Reshaping a minibinder against the UPF0250 protein EYN54_08210

The starting design is a helical minibinder of 91 residues. It lays its first helix across the strands of its target, the UPF0250 protein EYN54_08210 from Methylococcales, shown here as what may be one domain of the protein.

Target: MTEHTSLLDFPCSFALKVVGHSSPTLKDTVLTIIQNHVAEIDKSTVKSRPSKNGKYTALTVTIVATSQVQLDAIYHDLTDCDAIVMAL

Starting design: DRRERRERWFRAIIELLEEILEILEELEEEEEGEDENIRRVIELLRRVLEYLKENKGSEDAFEVLMRIRKELKSFEGGDPFYHVMKLIFGV

The predicted pose of the binder on its target:
Amino acid sequence: MTEHTSLLDFPCSFALKVVGHSSPTLKDTVLTIIQNHVAEIDKSTVKSRPSKNGKYTALTVTIVATSQVQLDAIYHDLTDCDAIVMAL
Amino acid sequence: DRRERRERWFRAIIELLEEILEILEELEEEEEGEDENIRRVIELLRRVLEYLKENKGSEDAFEVLMRIRKELKSFEGGDPFYHVMKLIFGV
Repeated sequence: MTEHTSLLDFPCSFALKVVGHSSPTLKDTVLTIIQNHVAEIDKSTVKSRPSKNGKYTALTVTIVATSQVQLDAIYHDLTDCDAIVMAL
Repeated sequence: DRRERRERWFRAIIELLEEILEILEELEEEEEGEDENIRRVIELLRRVLEYLKENKGSEDAFEVLMRIRKELKSFEGGDPFYHVMKLIFGV
């Protein structure tokens, strides 16, 4: 990665923002991907916001990020998922 | 009719991008403007939408999207725009 994302001081609280196609399984799909790289997620802190016409849903998943390598791996896996439109 | 199909496709893309933009703007308000990546993506999508709306009915929607995709690929600066463009134009 050639980004200037190495300005983070790890470990840190990091809010992953994911927009995906609305479905009853979107949240579980996103959490499963993130959990492959993060030891524990407090699911009660996950925020969900549907778009105006309901076709898309934004999820905010807050994690404790431990390294840039960890974050890059999470973004890579989220981007590979067809249910996900974008990860920020 | 090819013209009507192009116009429906053009309208569908604009509607998709407008809905994505709406949800990103709500996320930006929630973050109180502190997330630089969201702000840059919002600005990019607004420019793409403006271009598509100005060219509605005057060009082939496919050719417009391919030109926008080509220009956006030149922003290889390693921020999340790369992933956003891959997702949007991979529809």

On helix 1, binder E19 hydrogen-bonds to target S51 and N53, while I23 and L27 rest against target A58. Further along, the binder's E26 and E30 form salt bridges with target R49, and its E31 and D35 with target K17. Helices 2 and 4 add contacts around target L88, T79 and V85.

Every structure here is predicted, and each verdict on binding comes from scoring the modelled interface, with nothing measured. Each step makes substitutions in the working design, the best so far, and is compared with it.

1. What does E15R+L27Y do? Binder E15 has no regular partner, and L27 leans on target A58. Predicted binding is reduced, so the starting design stays. The variant has no reliable placement on the target, which leaves no contacts to explain the loss or assign it to either substitution.

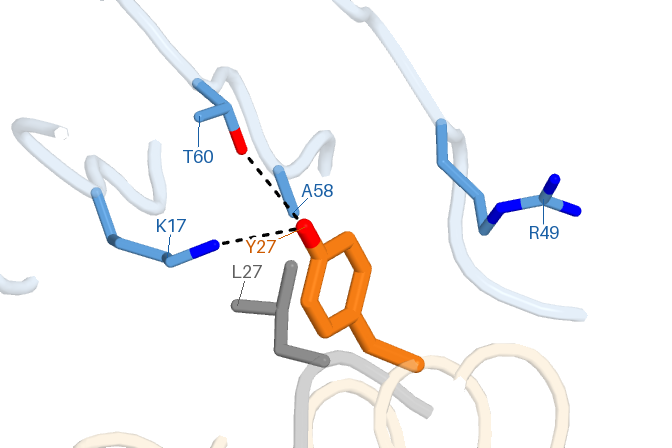
L27Y near target K17, R49, A58 and T60, with the old side chain gray, the new one orange and target residues blue. Throughout, dashed lines are the polar contacts of just the one model drawn; a bond that most other predictions lack is treated as absent in the text.

2. How does I23L+D35H fare? I23 sits against target V19, S51, T57 and A58, and the loop residue D35 pairs with target K17. Predicted binding is much stronger, and this becomes the working design. L23 trades target T57 for R49 and Y56, while H35 lies against target K17 and L88. Binder E19 also gains a hydrogen bond to the backbone of target G54. Leucine branches further from the backbone than isoleucine and may seat the helix better, though H35 could share the credit.

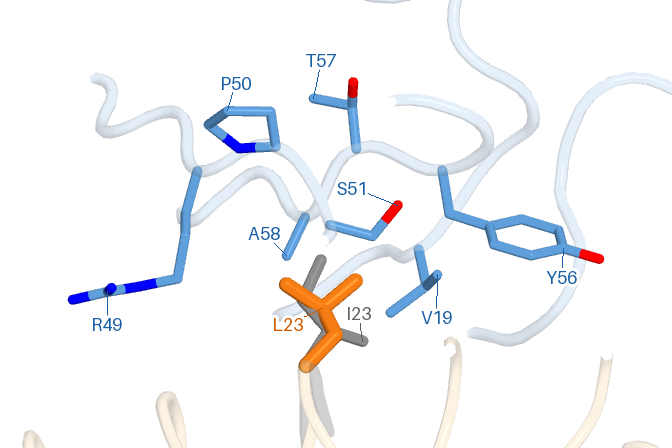
I23L among target V19, R49, S51, Y56, T57 and A58.

3. What comes of L27F+M66R+Y82R? L27 touches target A58, M66 on helix 3 has no lasting contact, and Y82 on helix 4 only grazes target T79. The predicted effect is positive, and all three carry forward. In a shifted pose, F27 spreads over target K17, V18, V19, A58 and L59, and R82 forms a salt bridge with target D80. R66 stays clear of the target, and binder E30 switches from target R49 to K17 and T60. The broader nonpolar contact and the new charge pair are both plausible contributors.

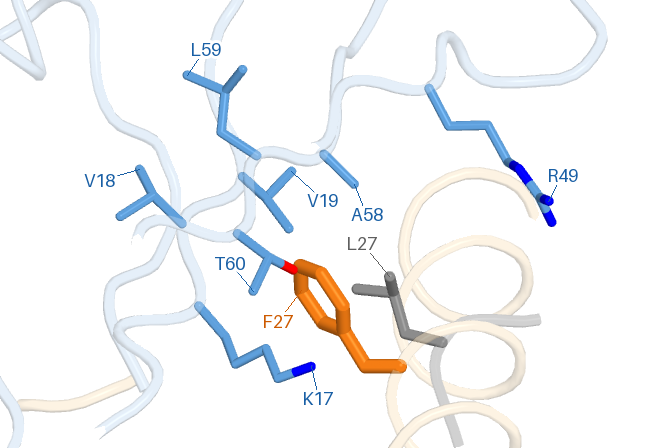
L27F beside target K17, V18, V19, A58 and L59.

4. What happens with L23E+D79Y? L23 now nestles against target S51, Y56, T57 and A58, while the binder's loop residue D79 has no settled partner. The variant is far inferior by the score. The pose shifts, with E23 forming a salt bridge to target R49 and Y79 meeting target D72, Y75 and H76. Binder E19 loses its hold on target S51. The new contacts probably cannot repay the loss of a nonpolar side chain in the middle of the interface.

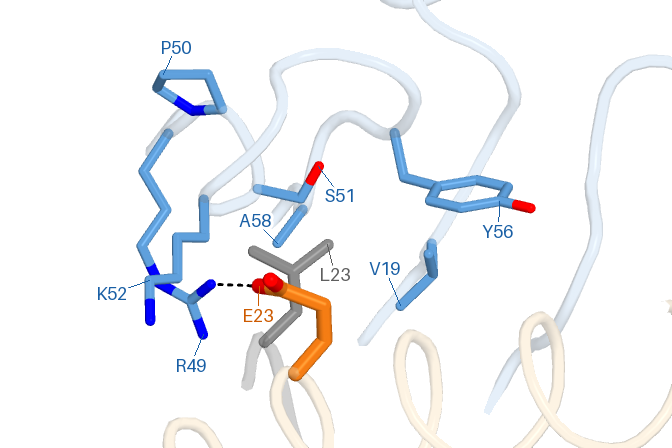
L23E near target V19, R49, S51, Y56 and A58.

5. Where does E19K+E30Y+E31D lead? E19 hydrogen-bonds to target S51 and the backbone of the N53 to K55 loop. E30 and E31 both pair with target K17, and E30 also bonds to target T60. Predicted binding is much weaker, and no dependable pose emerges. Lysine cannot accept hydrogen bonds as glutamate does, which may matter, but the partners of target K17 change at the same time.

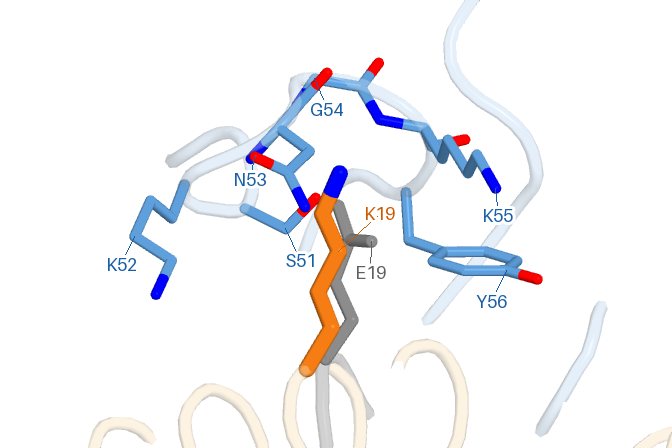
E19K, laid onto the earlier design's pose, by target S51, K52, N53, G54, K55 and Y56.

6. What about E19N+L23V+L87S? E19 grips the target's S51 to K55 stretch, L23 lies beside it on target Y56 and A58, and L87 on helix 4 touches target H21 and V85. The predicted effect is strongly negative. N19 bonds only to target N53, V23 keeps just S51 and A58, and S87 loses touch with the target. All three side chains are shorter, so lost reach is a likely common cause.

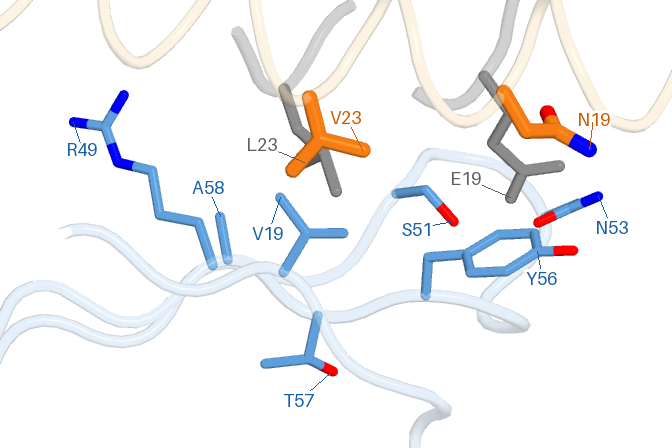
E19N and L23V near target S51, N53, Y56, T57 and A58.

7. How does the interface respond to E19R+F27S+E30I? E19 holds the loop around target N53, F27 covers the patch around target V19 and A58, and E30 engages target K17 and T60. The combination is expected to reduce affinity sharply. The model finds no convincing arrangement, perhaps because hydrogen bonds, an aromatic contact and a salt bridge are all disturbed together.

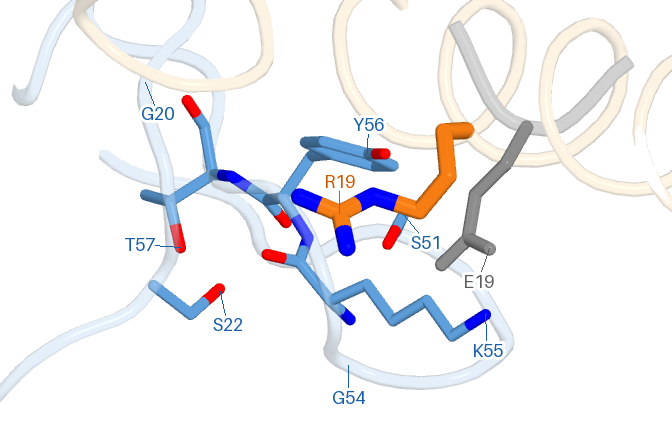
E19R, laid onto the earlier design's pose, near target S51, G54, K55, Y56 and T57.

8. What is the effect of E19Y+D79W? E19 bonds to target S51 and the neighboring loop, whereas binder D79 has no regular contact. Predicted binding is greatly reduced, and the binder's position becomes uncertain. Tyrosine may be a poor substitute for a carboxylate at that loop, though the bulky tryptophan cannot be cleared of blame.

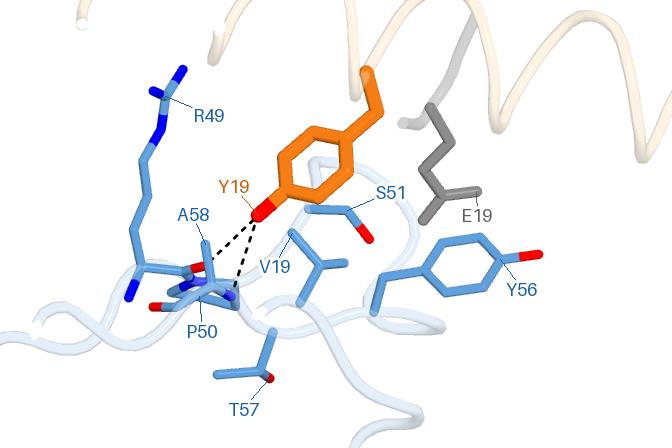
E19Y near target R49, P50, S51, Y56 and T57.

9. What follows from F27Y+I38H+L87Y? F27 spans target K17 to V19, A58 and L59, I38 on helix 2 meets target L88, and L87 meets target H21 and V85. By the score, the result is far inferior. Y27 hydrogen-bonds to the backbone of target L59 but lets go of V18 and V19. H38 bonds to target K17, binder E30 loses K17 and T60, and Y87 finds no partner. The added hydrogen bonds seem to cost more in close fit than they return.

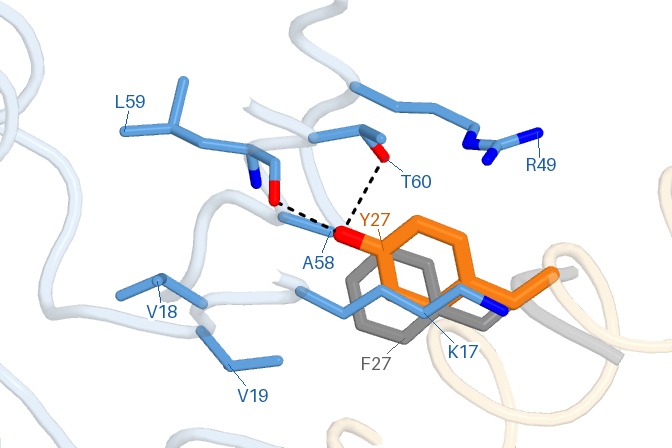
F27Y beside target K17, V18, V19, A58 and L59.

10. How does L24S+F27I+E30P turn out? L24 touches target M86, F27 lies over the strands at target V19 and A58, and E30 pairs with target K17. The predicted effect is heavily negative, with no trustworthy pose to inspect. Proline tends to break helices and may distort helix 1, while the other two substitutions remove nonpolar surface.

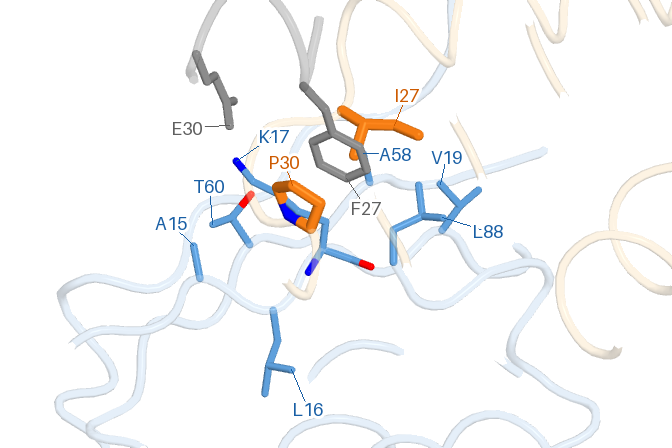
F27I and E30P, laid onto the earlier design's pose, near target K17, V19, A58, T60 and L88.

11. What does L24F+E30Q+F81Y bring? L24 and the loop residue F81 both contact target M86, and E30 binds target K17 and T60. Predicted binding is far weaker. The substitutions are chemically modest, yet the model cannot place the binder with any certainty. Crowding around target M86 or the lost charge at binder position 30 could be responsible, but no contacts are available to tell.

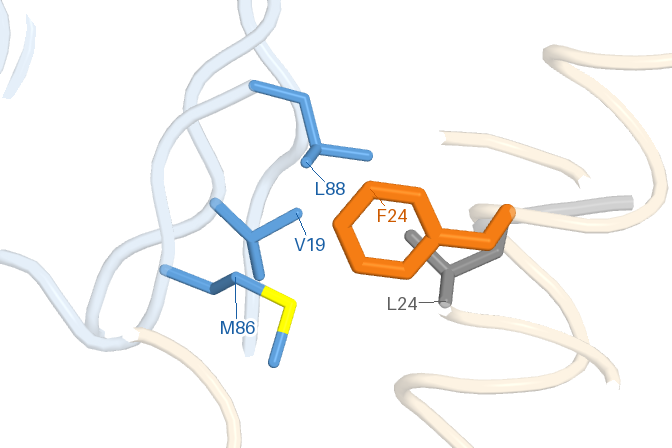
L24F near target V19, M86 and L88.

12. And L23R+E31H? L23 fits against target S51 and Y56 to A58, while E31 makes a salt bridge with target K17. This pair is expected to reduce affinity substantially. The binder adopts a different pose, with R23 close to the like charge of target K52 and H31 out of regular contact. Arginine probably suits neither the snug site that leucine fills nor this positively charged face.

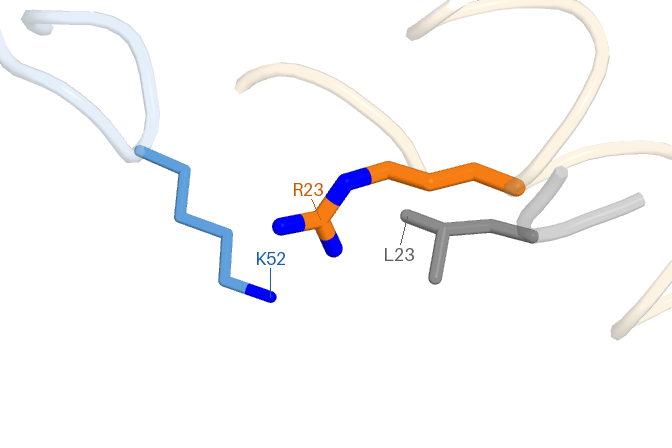
L23R and target K52, with the old binder laid onto the new pose.

13. What results from F27D+D79E+F81Y? F27 covers the patch around target V19 and A58, binder D79 has no fixed partner, and F81 touches target M86. Predicted binding is sharply reduced. In a shifted pose, D27 forms salt bridges with target K17 and R49, while binder E30 loses its own with K17. E79 touches target Y75, and Y81 leaves M86. Charge pairing apparently does not replace the ring's broad contact, although the change at binder position 81 may also hurt.

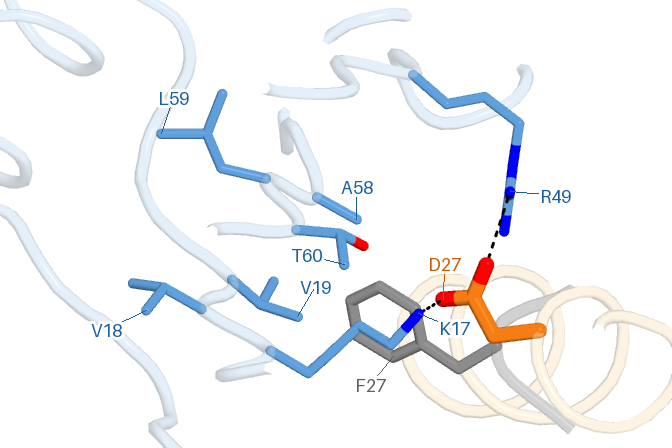
F27D among target K17, V19, R49, A58 and L59.

14. What does N37L+D79I change? N37 on helix 2 just brushes target L88, and binder D79 makes no consistent contact. The pair is superior by the score and joins the working design. L37 now rests against target L88, a natural match of two nonpolar side chains and a plausible source of the gain. Binder E19 exchanges backbone bonds at target N53 and K55 for a bond to the N53 side chain. I79 still has no regular partner, so the contacts leave its role unexplained.

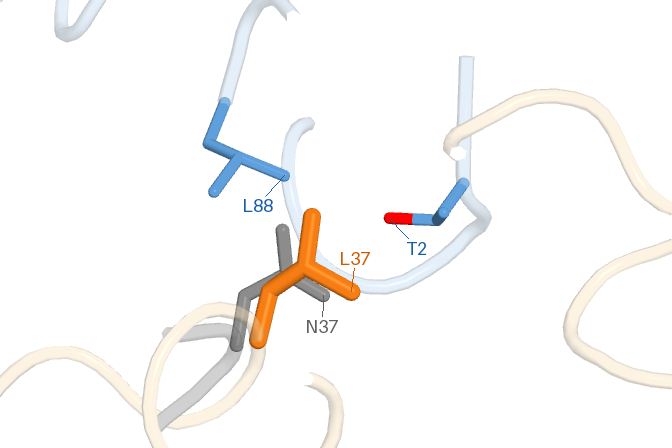
N37L with target T2 and L88.

15. How does E26N+F81Q compare? E26 forms a salt bridge with target R49, and F81 lies against target M86. The predicted effect is negative by a wide margin. N26 still touches R49 but has no charge to pair with it, and Q81 comes away from the target. Binder R82 also loses its salt bridge to target D80, so the damage likely extends to both ends of the interface.

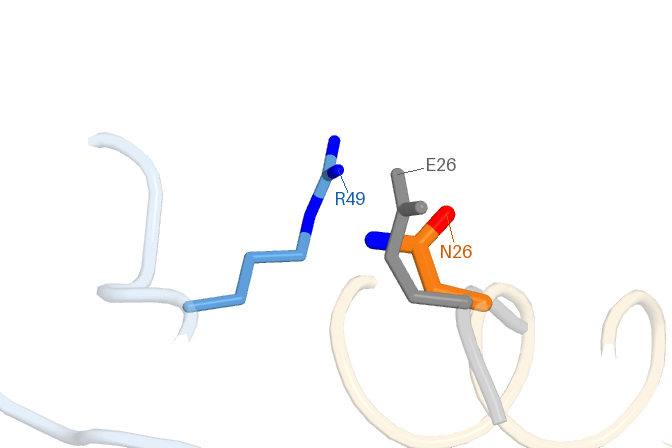
E26N beside target R49.

16. What happens under E19D+H83W? E19 hydrogen-bonds to target S51 and N53 and touches K55 and Y56. On helix 4, H83 bonds to the backbone of target T79 and touches I84 and V85. Predicted binding is much weaker. D19 keeps the bonds to S51 and N53 but no longer reaches K55 or Y56, and binder E22 loses contact with target S51 and K52. W83 touches target T79 and V85 to A87 without the backbone bond. The shorter acid may pull helix 1 out of position, but the tryptophan could also be at fault.

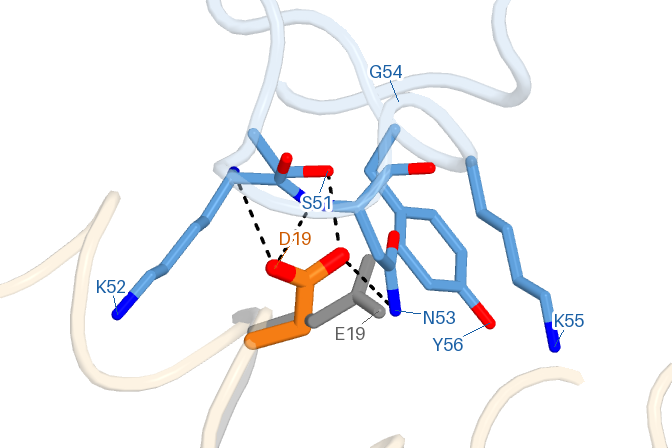
E19D by target S51, K52, N53, K55 and Y56.

17. What is the outcome of E26N+V48I+H83W? E26 pairs with target R49, V48 on helix 2 has no regular target contact, and H83 bonds to the backbone of target T79. The score rates this variant far inferior. N26 again lacks the salt bridge, I48 remains off the interface, and W83 moves to target M86, A87 and L88. Steps 15 and 17 share E26N and a large predicted loss, which suggests that the charge matters without isolating it.

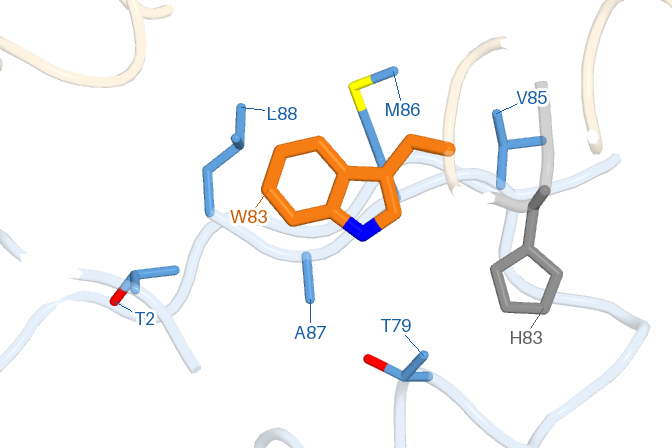
H83W near target T79, V85, M86, A87 and L88, with the old binder laid onto the new pose.

18. How does L16A+H83W do? L16 on helix 1 touches target Y56, and H83 sits by target T79, I84 and V85. Predicted binding is reduced. A16 still meets Y56, but W83 touches only V85, and its binder neighbors F81 and R82 lose their links to target M86 and D80. Tryptophan settles differently in each variant that carries it and never restores histidine's hydrogen bond, which suggests a poor fit.

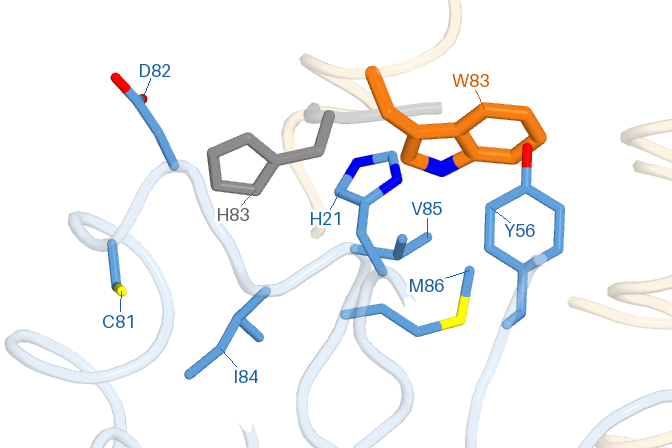
H83W near target H21, I84, V85 and M86.

19. What does L16A+F27V give? L16 rests on target Y56, and F27 reaches across target K17, V18, V19, A58 and L59. The substitutions are expected to reduce affinity. A16 only skims Y56, V27 retains just K17, and binder E22 loses target S51 and K52. Binder E19 gains backbone bonds along the target loop, but these apparently do not make up for the smaller nonpolar side chains.

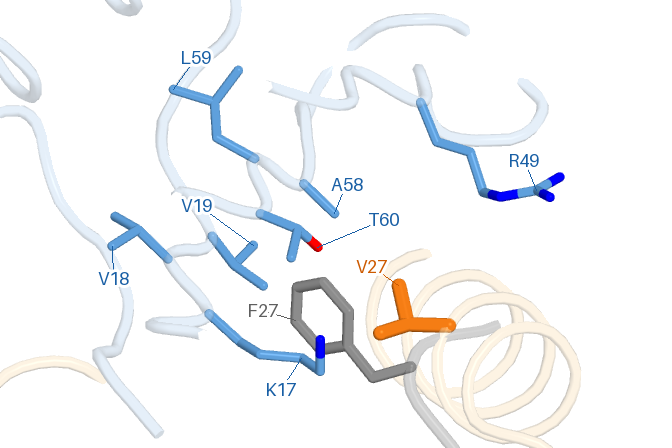
F27V near target K17, V18, V19, A58 and L59.

The best design overall is the one from step 14, carrying I23L+L27F+D35H+N37L+M66R+D79I+Y82R. Its interface is modelled with confidence, and its predicted binding is much stronger than that of the starting design.

Final design: DRRERRERWFRAIIELLEEILELLEEFEEEEEGEHELIRRVIELLRRVLEYLKENKGSEDAFEVLRRIRKELKSFEGGIPFRHVMKLIFGV

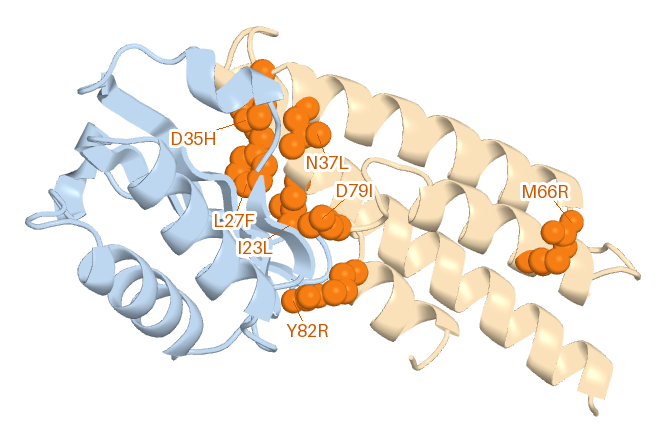
The whole final complex, with the target pale blue, the binder pale orange and the side chains that differ from the start as orange spheres.

Because the substitutions always come in groups, the lessons rest on recurring patterns. The predictions favor a nonpolar center on binder helix 1, with leucine at 23 against target Y56 and A58, and phenylalanine at 27 over target K17 to V19. Around that center they favor glutamates: binder E19 for hydrogen bonds to target S51 and N53, E26 for target R49, and E30 and E31 for target K17.

Beside helix 1, the predictions favor nonpolar cover for target V85, M86 and L88, supplied by binder L24, L37, I38, V41, F81 and L87. On helix 4 they favor arginine at 82, facing target D80, and histidine at 83, bonded to the backbone of target T79. They disfavor variants that replace E19, put a charge at 23 or 27, shrink F27 or add a hydroxyl to it, neutralize E26 or E30, or put tryptophan at 83. In these models, a new salt bridge or hydrogen bond does not rescue a design that gives up its close nonpolar fit.